# A helical minibinder on a DUF2513 protein

The surface covered in this study lies along two helices of a DUF2513 domain-containing protein from Acidobacteriota. It is a long strip of mostly hydrophobic side chains, bordered by polar and charged ones, and a 79-residue minibinder lays two helices of its own against it. All structures and effects on binding described here are computed, and none comes from experiment.

Target sequence: MDVYHKILARIYKDSAGQETVRVDFGEILKQEGFFPSIEQIASHMIKEGWITDSDRVHHVQITHWGIAEAKKAAKGVPDSSKAIEKDCNALVSRAKEITVMSEEFAGAPSKKKLNEIEKSISEIGKVIGRLSDNVN

Starting binder: SESEEEEEEEEEEEESEQEALKRVKKMYKKFKRILKKLYKFFDDDEEADPEEMRELRVVTDKFLRYFEQLNFAPFGNHQ

The predicted pose of the binder on its target:
């Protein structure tokens, strides 16, 4: 997704979809690595009608048009911070599961136990794929 | 901490997420390689090589410790 929709999604998330909430646009850009372009990005997003200036420097408020645009983009690009958190927890959980299965396998090896381990590793592969898509 | 943390430069954080993901992919590939060898033993010899079983446990333990160490740190801002 382009930079503007990435930043808009962050503003939508931080505002909880409420037009009255002041969002620290400057901090979002620092975290995303775009702070030096803050004036260009803000100007573009204001021109699109997605945000308005707030009464504080580097703060903005999302508009109804910005909310609609963020929701439209979210169908193709889900909230990455929540998805990343869930996927990281899944990786830890799967690793713990595989550790136990590996100990059981070593004590009494069987093809059935290998199948269970392979299944769990395959699930880890799927999680890694999702993390690759979201970390981008 | 209240003991005055050293100031950080603001330009380095995204690299840790990408490096963590790269390490995870590398460990995942190693898991798959070990499993293929273990399956081959069952298909051909019906007995797993003790060395490969030990390697599976070592890799699994490193994987778990790495992800517990991660705990969102490389994929989040900071603690």
């Amino acid at each position: 997704m382009d930079v503007y929709h990435k930043i808009l999604a962050r503003i939508y998330k931080d505002s909880a979809g409420q037009e009255t909430v002041r969002v620290d646009f400057g901090e979002i850009l620092k975290q995303e690595g775009f702070f030096p372009s803050i004036e260009q990005i803000a100007s573009h997003m204001i021109k699109e009608g997605w945000i308005t200036d707030s009464d504080r420097v580097h703060h903005v408020q999302i508009t109804h048009w910005g909310i609609a645009e963020a929701k439209k983009a979210a169908k193709g690009v889900p909230d990455s911070s929540k998805a990343i958190e869930k996927d990281c927890n899944a990786l830890v959980s799967r690793a713990k599961e595989i550790t136990v299965m590996s100990e059981e396998f070593a004590g009494a090896p069987s093809k059935k136990k290998l199948n269970e381990i392979e299944k769990s590793i395959s699930e880890i592969g799927k999680v890694i794929g999702r993390l690759s898509d979201n970390v981008n | 901490s209240e003991s005055e943390e050293e100031e950080e430069e603001e330009e380095e954080e995204e690299e840790s997420e990408q490096e963590a993901l790269k390490r995870v992919k590398k460990m995942y590939k190693k898991f798959k390689r070990i499993l293929k060898k273990l399956y081959k033993f069952f298909d051909d010899d019906e007995e797993a090589d003790p060395e490969e079983m030990r390697e599976l446990r070592v890799v699994t333990d490193k994987f778990l410790r790495y992800f517990e160490q991660l705990n969102f740190a490389p994929f989040g801002n900071h603690q």

Each design is compared with the parent sequence, meaning the best binder found up to that point. Mutations are always in the binder, and residues numbered above 79 always belong to the target.

## 1. F42M, L64G and F75S

In the starting binder, Phe42 rests against the target's Phe105, Pro109, Ser110, Lys111 and Leu114. Leu64 meets Ala95 and Lys96, and Phe75 touches Ile84. Replacing all three is expected to hurt.

Met42 loses Phe105 and Lys111, Gly64 only grazes Ala95, and Ser75 has no lasting partner. The loss of hydrophobic surface probably outweighs gains elsewhere, including a salt bridge from binder Glu68 to Lys96.

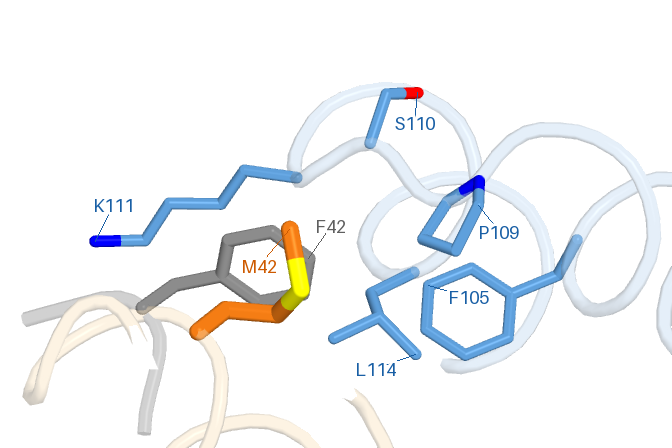
F42M near target Phe105, Pro109 and Leu114, with the old side chain gray, the new one orange and target residues blue. Throughout, dashed lines are the polar contacts of just the one model drawn; the text goes by what most predictions agree on, which may be fewer bonds.

## 2. V24A, D43W and A48D

Binder Val24 touches Ile128, Asp43 forms a salt bridge with Lys111, and Ala48 lies against Phe105. The combination is predicted to be severely damaging.

No reliable binding arrangement emerges. Shrinking a hydrophobic contact, removing an ion pair and placing a charge beside an aromatic ring are all plausible causes.

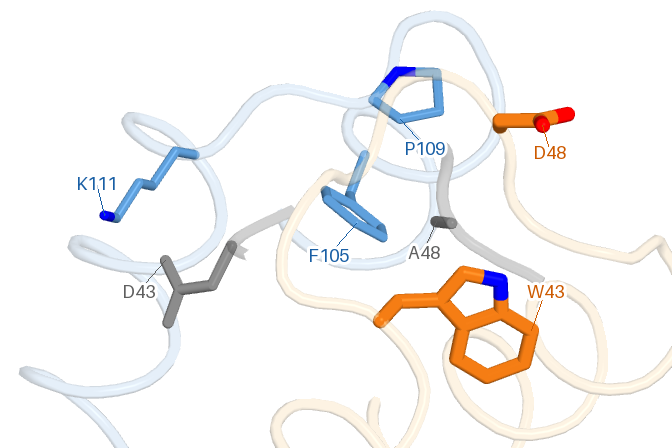
A48D and D43W beside target Phe105, Pro109 and Lys111.

## 3. K32R, L56M and F72K

Binder Lys32 brushes Ile121, Leu56 sits against Ser102, and Phe72 has no consistent target contact. These mutations are predicted to be tolerated, without benefit.

Arg32 forms a salt bridge with Glu118, while binder Tyr39 loses its hydrogen bond to that same glutamate, so one polar interaction may simply replace another. Met56 only skims Ser102 and Ile117, and Lys72 finds no partner.

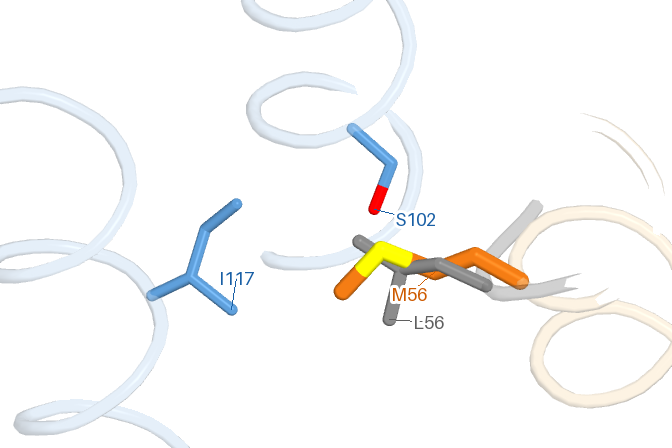
L56M with target Ser102 and Ile117.

## 4. L35K, Y39W and F42M

Binder Leu35 nestles among Leu114, Glu118 and Ile121. Tyr39 contacts Lys111 and Leu114 and hydrogen-bonds to Asn115, Glu118 and the nearby backbone, while Phe42 covers the patch around Phe105. This design comes out far behind in the prediction.

The model cannot place it with confidence. Lysine would bring a charge into a largely hydrophobic site, and tryptophan needs more room than tyrosine, but the three effects cannot be separated.

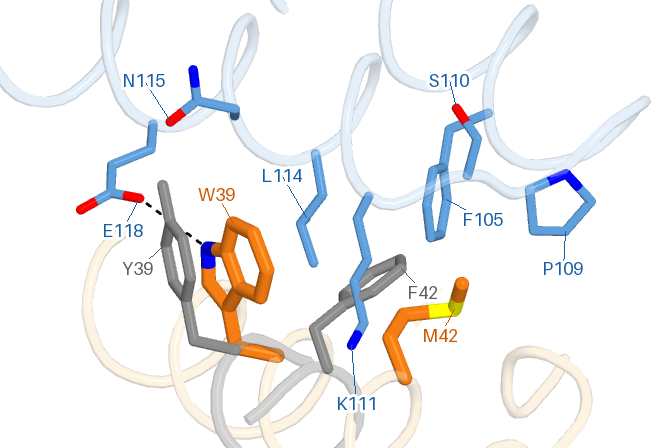
Y39W and F42M near target Phe105, Lys111, Leu114, Asn115 and Glu118.

## 5. Y39V, F63L and F72A

Binder Tyr39 makes its nonpolar contacts and hydrogen bonds around Leu114 and Asn115, Phe63 touches Ile124, and Phe72 has no regular partner. Reducing these aromatic residues to aliphatic ones is expected to hurt.

The position of the binder becomes uncertain. Smaller side chains on both helices may leave the interface underfilled, though no single mutation can be blamed.

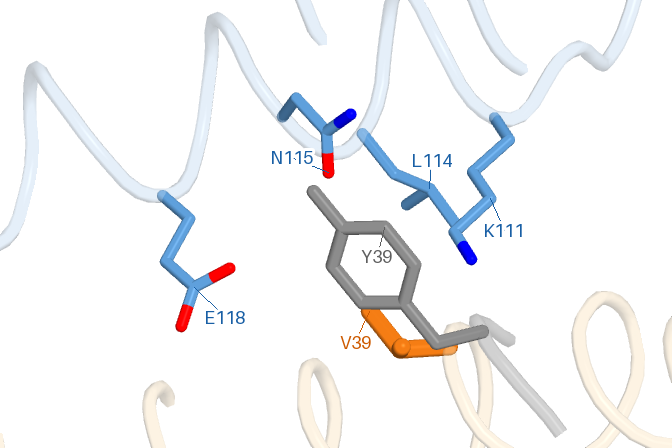
Y39V with target Lys111, Leu114, Asn115 and Glu118.

## 6. L64Q, N71R and P74Q

Binder Leu64 lies against Ala95 and Lys96, whereas Asn71 and Pro74 make no sustained contact with the target. The set is predicted to be advantageous and becomes the parent sequence.

Gln64 keeps Ala95. Arg71 reaches Cys88 and hydrogen-bonds to Asn89, and Gln74 settles against Ile84 and Cys88. The likely gain is that the end of the second binder helix now engages the target. Removing a proline may also steady that helix.

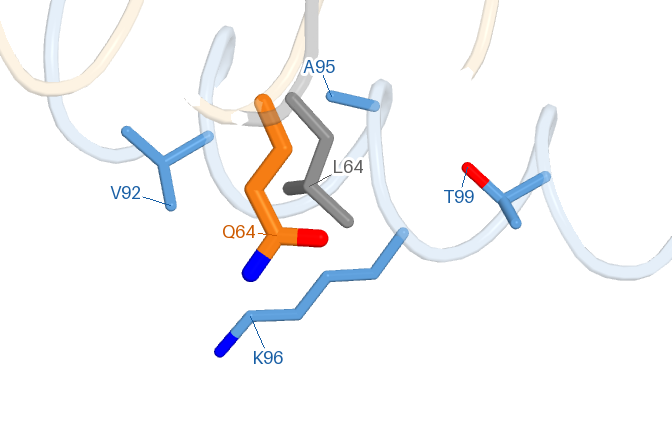
L64Q near target Val92, Ala95, Lys96 and Thr99.

## 7. L38V, T60L and F75Y

In the new parent, Leu38 contacts the target's Phe105 and Leu114, Thr60 touches Ile98, and Phe75 lies against Glu85. The design falls far behind in the prediction.

Each replacement keeps the same partners, so the contacts do not explain the size of the loss. Valine favors helices less than leucine does, and Leu60 may crowd its site, but both ideas are conjecture.

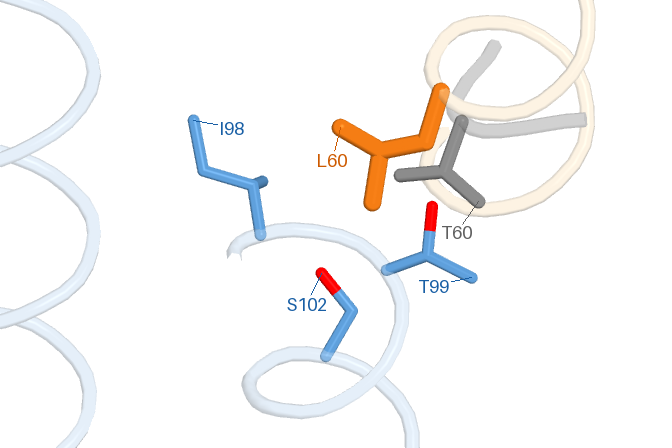
T60L beside target Ile98, Thr99 and Ser102.

## 8. A20S, Y28F and R71Q

Binder Ala20 has no stable target contact. Tyr28 lies across Ile121, Gly125 and Ile128, and Arg71 touches Cys88 and hydrogen-bonds to Asn89. Together, the mutations are expected to hurt badly.

No trustworthy complex is obtained. Tyr28 has no identified hydrogen bond to the target, so losing its hydroxyl is not an obvious explanation. Serine could weaken the first helix, but the cause remains open.

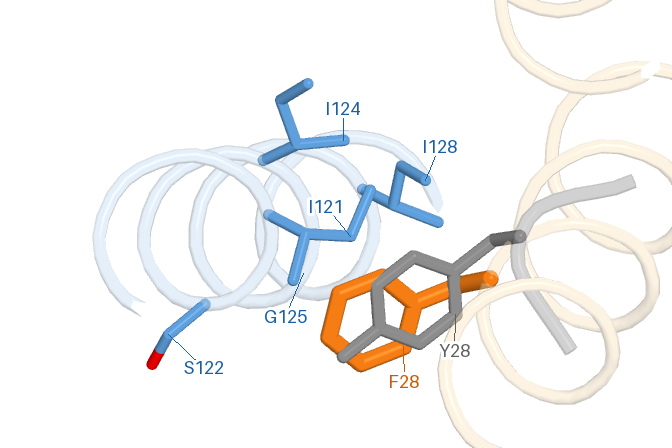
Y28F with target Ile121, Gly125 and Ile128.

## 9. F42Y, R71Q and Q74A

Binder Phe42 covers Phe105 and the stretch from Pro109 to Leu114, Arg71 engages Cys88 and Asn89, and Gln74 meets Ile84 and Cys88. This design comes out level in the prediction.

Tyr42 gives up Pro109 but hydrogen-bonds to the Ser110 backbone, and Ala74 retains only a faint touch. Gln71 preserves the hydrogen bond to Asn89, which suggests that A20S, Y28F or both underlie the loss in design 8.

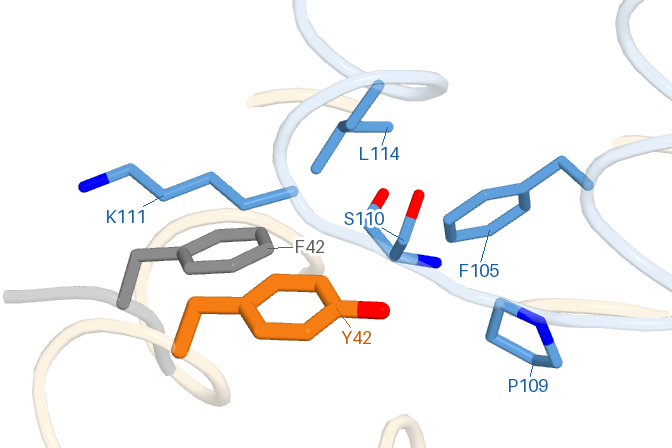
F42Y near target Phe105, Pro109, Ser110 and Leu114.

## 10. A73L

Binder Ala73, in the second helix, makes no persistent contact with the target. Leucine here is predicted to be tolerated.

It finds no partner either, although nearby Phe75 picks up Ile84 and Cys88. Added hydrophobic bulk apparently offers little when it does not reach the target.

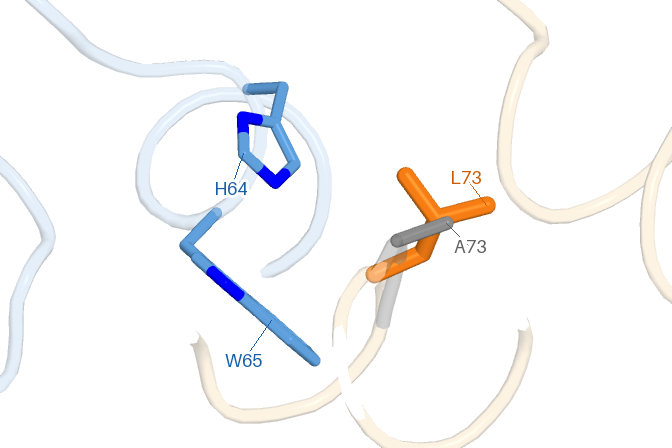
A73L with target His64 and Trp65.

## 11. L21T, F31W and F75K

Binder Leu21 rests on Leu131, Ser132 and Val135. Phe31 sits among Ile98, Ile117 and Ile121, and Phe75 touches Glu85. The prediction puts this combination far behind.

The binder shifts on the target. Thr21 keeps only Ser132, Trp31 contacts Ile121 and Ile124, and Lys75 gains a salt bridge to Glu85. That ion pair seems unable to compensate for lost hydrophobic contact at position 21, possible crowding at 31, or both.

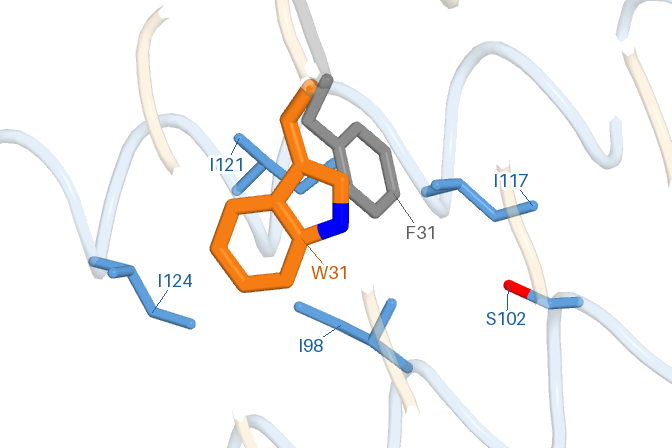
F31W among target Ile98, Ile117, Ile121 and Ile124.

## 12. R57A

Binder Arg57 touches Ser102 in the starting complex but has no steady partner in the present parent. Trimming it to alanine is expected to hurt.

Ala57 makes no contact, and the interface offers no clear explanation. Arginine might help through longer-range electrostatics or by stabilizing the acid-rich binder itself.

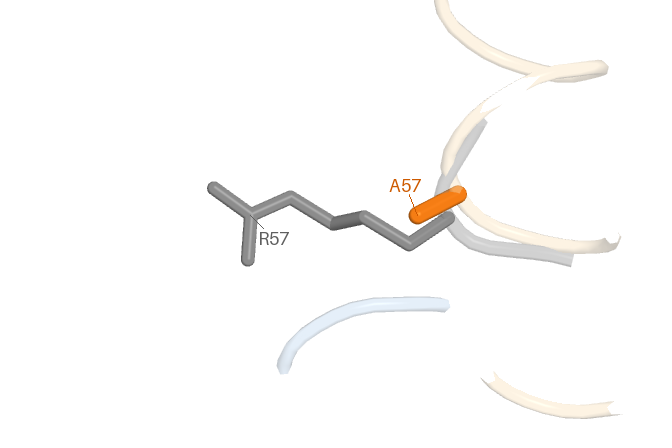
R57A, with no target residue close enough to be drawn.

## 13. K25M

Binder Lys25 leans against Ile128 and hydrogen-bonds to Ser132. With methionine in its place, predicted binding is essentially unchanged.

Met25 keeps Ile128 and loses the hydrogen bond. The nonpolar stem of lysine may supply most of what this site needs.

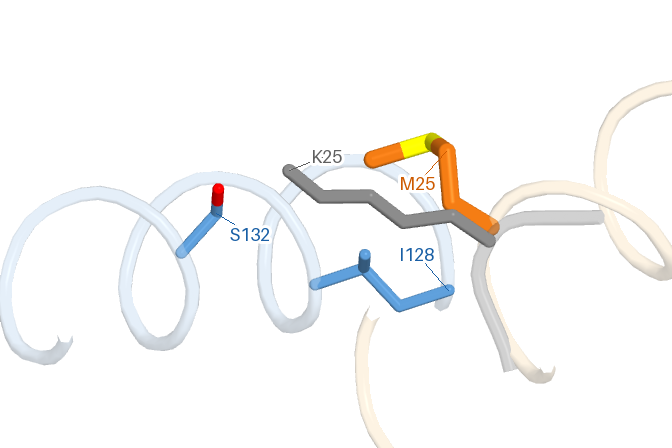
K25M with target Ile128 and Ser132.

## 14. E4P, E14M and F67A

Binder Glu4 and Glu14 have no regular target contacts, while Phe67 touches Leu91, Val92, Ala95 and Ile124. The design comes out ahead in the prediction and takes over as the parent sequence.

Pro4 and Met14 remain unengaged. Ala67 keeps Leu91 and Val92, while binder Val24 gains Leu91 and Phe63 gains Leu91 and Ala95. Removing the ring may let its neighbors seat more closely, although the loss of two negative charges could also contribute.

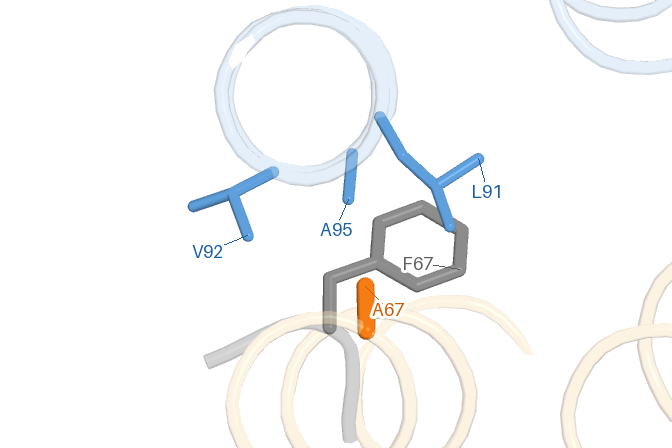
F67A beside target Leu91, Val92 and Ala95.

## 15. K25Y

In this parent, Lys25 still contacts the target's Ile128 and hydrogen-bonds to Ser132. Tyrosine is predicted to be tolerated.

The ring lies against Ile128 without bonding to Ser132, and binder Val24 loses Leu91. The site seems to accept quite different side chains that can reach the isoleucine.

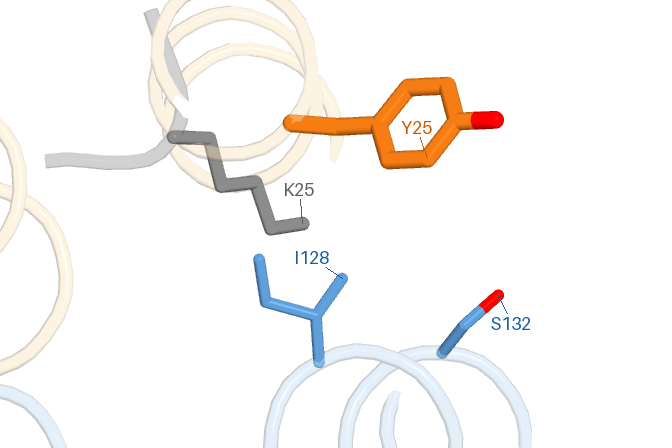
K25Y with target Ile128 and Ser132.

## 16. E15N, Y39I and F42Q

Binder Glu15 has no steady partner. Tyr39 contacts Lys111, Leu114, Asn115 and Glu118, with hydrogen bonds to Asn115 and the backbone, and Phe42 touches Phe105, Pro109, Ser110 and Leu114. The design finishes about even with its parent in the prediction.

Asn15 stays unengaged, Ile39 keeps only Leu114, and Gln42 meets Ser110, Lys111 and Leu114. In this background, neither aromatic ring nor the tyrosine's hydrogen bonds appear essential. The earlier losses involving these positions may therefore reflect the particular replacements or their accompanying mutations.

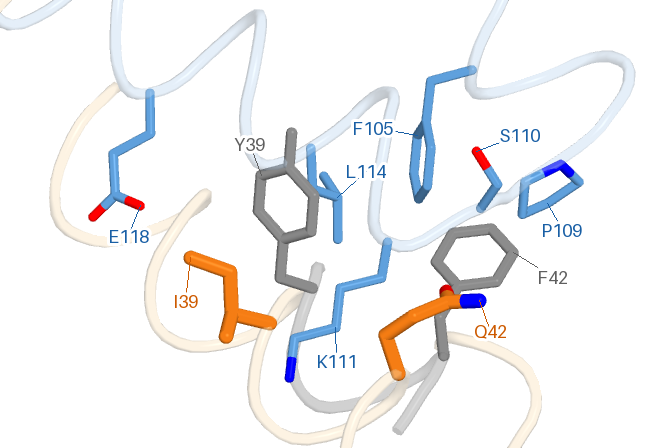
F42Q and Y39I near target Phe105, Ser110, Lys111 and Leu114.

## 17. K25M

Methionine again replaces binder Lys25, the partner of Ile128 and Ser132, this time in the parent from design 14. The mutation is expected neither to help nor to hurt.

Contact with Ile128 survives and the hydrogen bond disappears. Agreement across two backgrounds suggests that this bond contributes little.

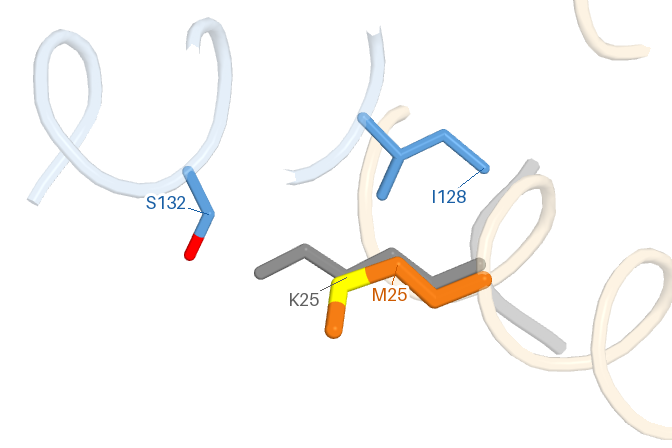
K25M beside target Ile128 and Ser132.

## 18. E15P, R71Q and N77L

Binder Glu15 and Asn77 lack lasting target contacts. Arg71 touches Cys88 and Val92, hydrogen-bonds to Asn89, and sits near the similarly charged Lys96. All three mutations together are predicted to be tolerated.

Pro15 and Leu77 gain no partners. Gln71 retains Cys88, Val92 and the bond to Asn89, so reach and hydrogen bonding probably matter more here than charge.

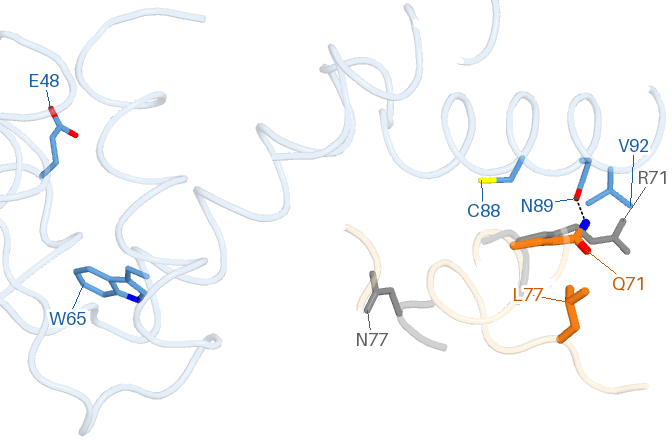
R71Q and N77L with target Glu48, Trp65, Cys88, Asn89 and Val92.

## 19. F31I

Binder Phe31 lies between Ile98 and Ile121, one on each target helix. Isoleucine is expected to help, and this mutation is carried forward.

Ile31 keeps only Ile121, but binder Phe63 now reaches Ile98, Arg57 meets Ser102, and Thr60 forms a backbone hydrogen bond with Thr99. A smaller residue probably lets the second helix settle more snugly. This fits the poor prediction for the design containing the larger Trp31, although other mutations accompany it there.

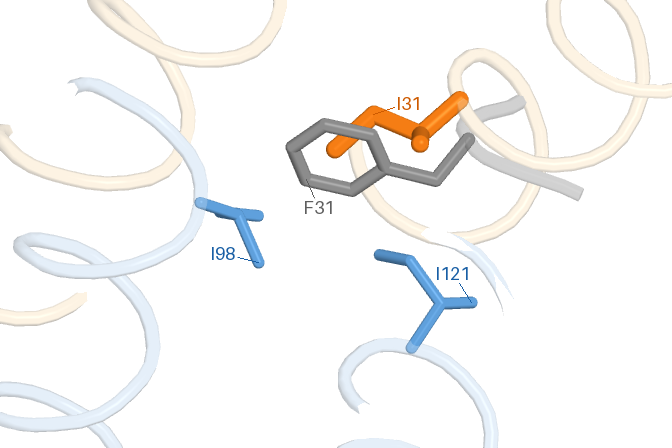
F31I with target Ile98 and Ile121.

## What the target asks of a binder

Design 19 is the best overall and comes out far ahead of the starting binder in the prediction, with a confidently modelled interface. It carries E4P, E14M, F31I, L64Q, F67A, N71R and P74Q.

Final binder: SESPEEEEEEEEEMESEQEALKRVKKMYKKIKRILKKLYKFFDDDEEADPEEMRELRVVTDKFQRYAEQLRFAQFGNHQ

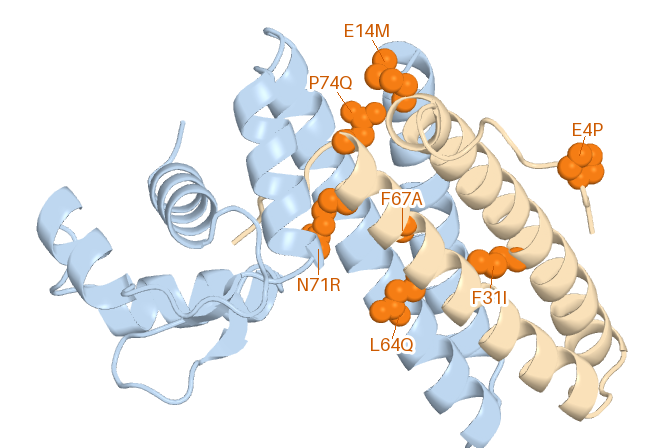
The final complex, with the target pale blue, the binder pale orange and side chains that differ from the start as orange spheres.

The predictions favor a continuous hydrophobic face of well-matched size. On the first binder helix, Leu21, Val24, Tyr28, Ile31, Leu35 and Leu38 follow the target from Val135 past Ile128 and Ile121 to Leu114. On the second, Met53, Thr60, Phe63 and Ala67 cover Phe105, Ile98 and Leu91. Isoleucine is preferred to phenylalanine at 31, the only improvement traced to a single mutation, and alanine at 67 belongs to a favorable set.

At the margins, the predictions favor long polar side chains: glutamine at 64 near Thr99, and arginine or glutamine at 71 for Asn89. Arg57 is worth keeping, and Asp43 pairs with Lys111. There is more freedom at 25, where lysine, methionine and tyrosine all reach Ile128, and at 39 and 42, whose tolerated replacements all keep contact with Leu114.

The predictions discourage charges within the hydrophobic face, extra bulk at 31 or 60, and smaller residues at 21, 24, 38 or 63, though each of these cautions rests on combined mutations. New salt bridges at the rim bring no clear predicted gain in the designs that form them, and the fit of the two helices appears to matter more.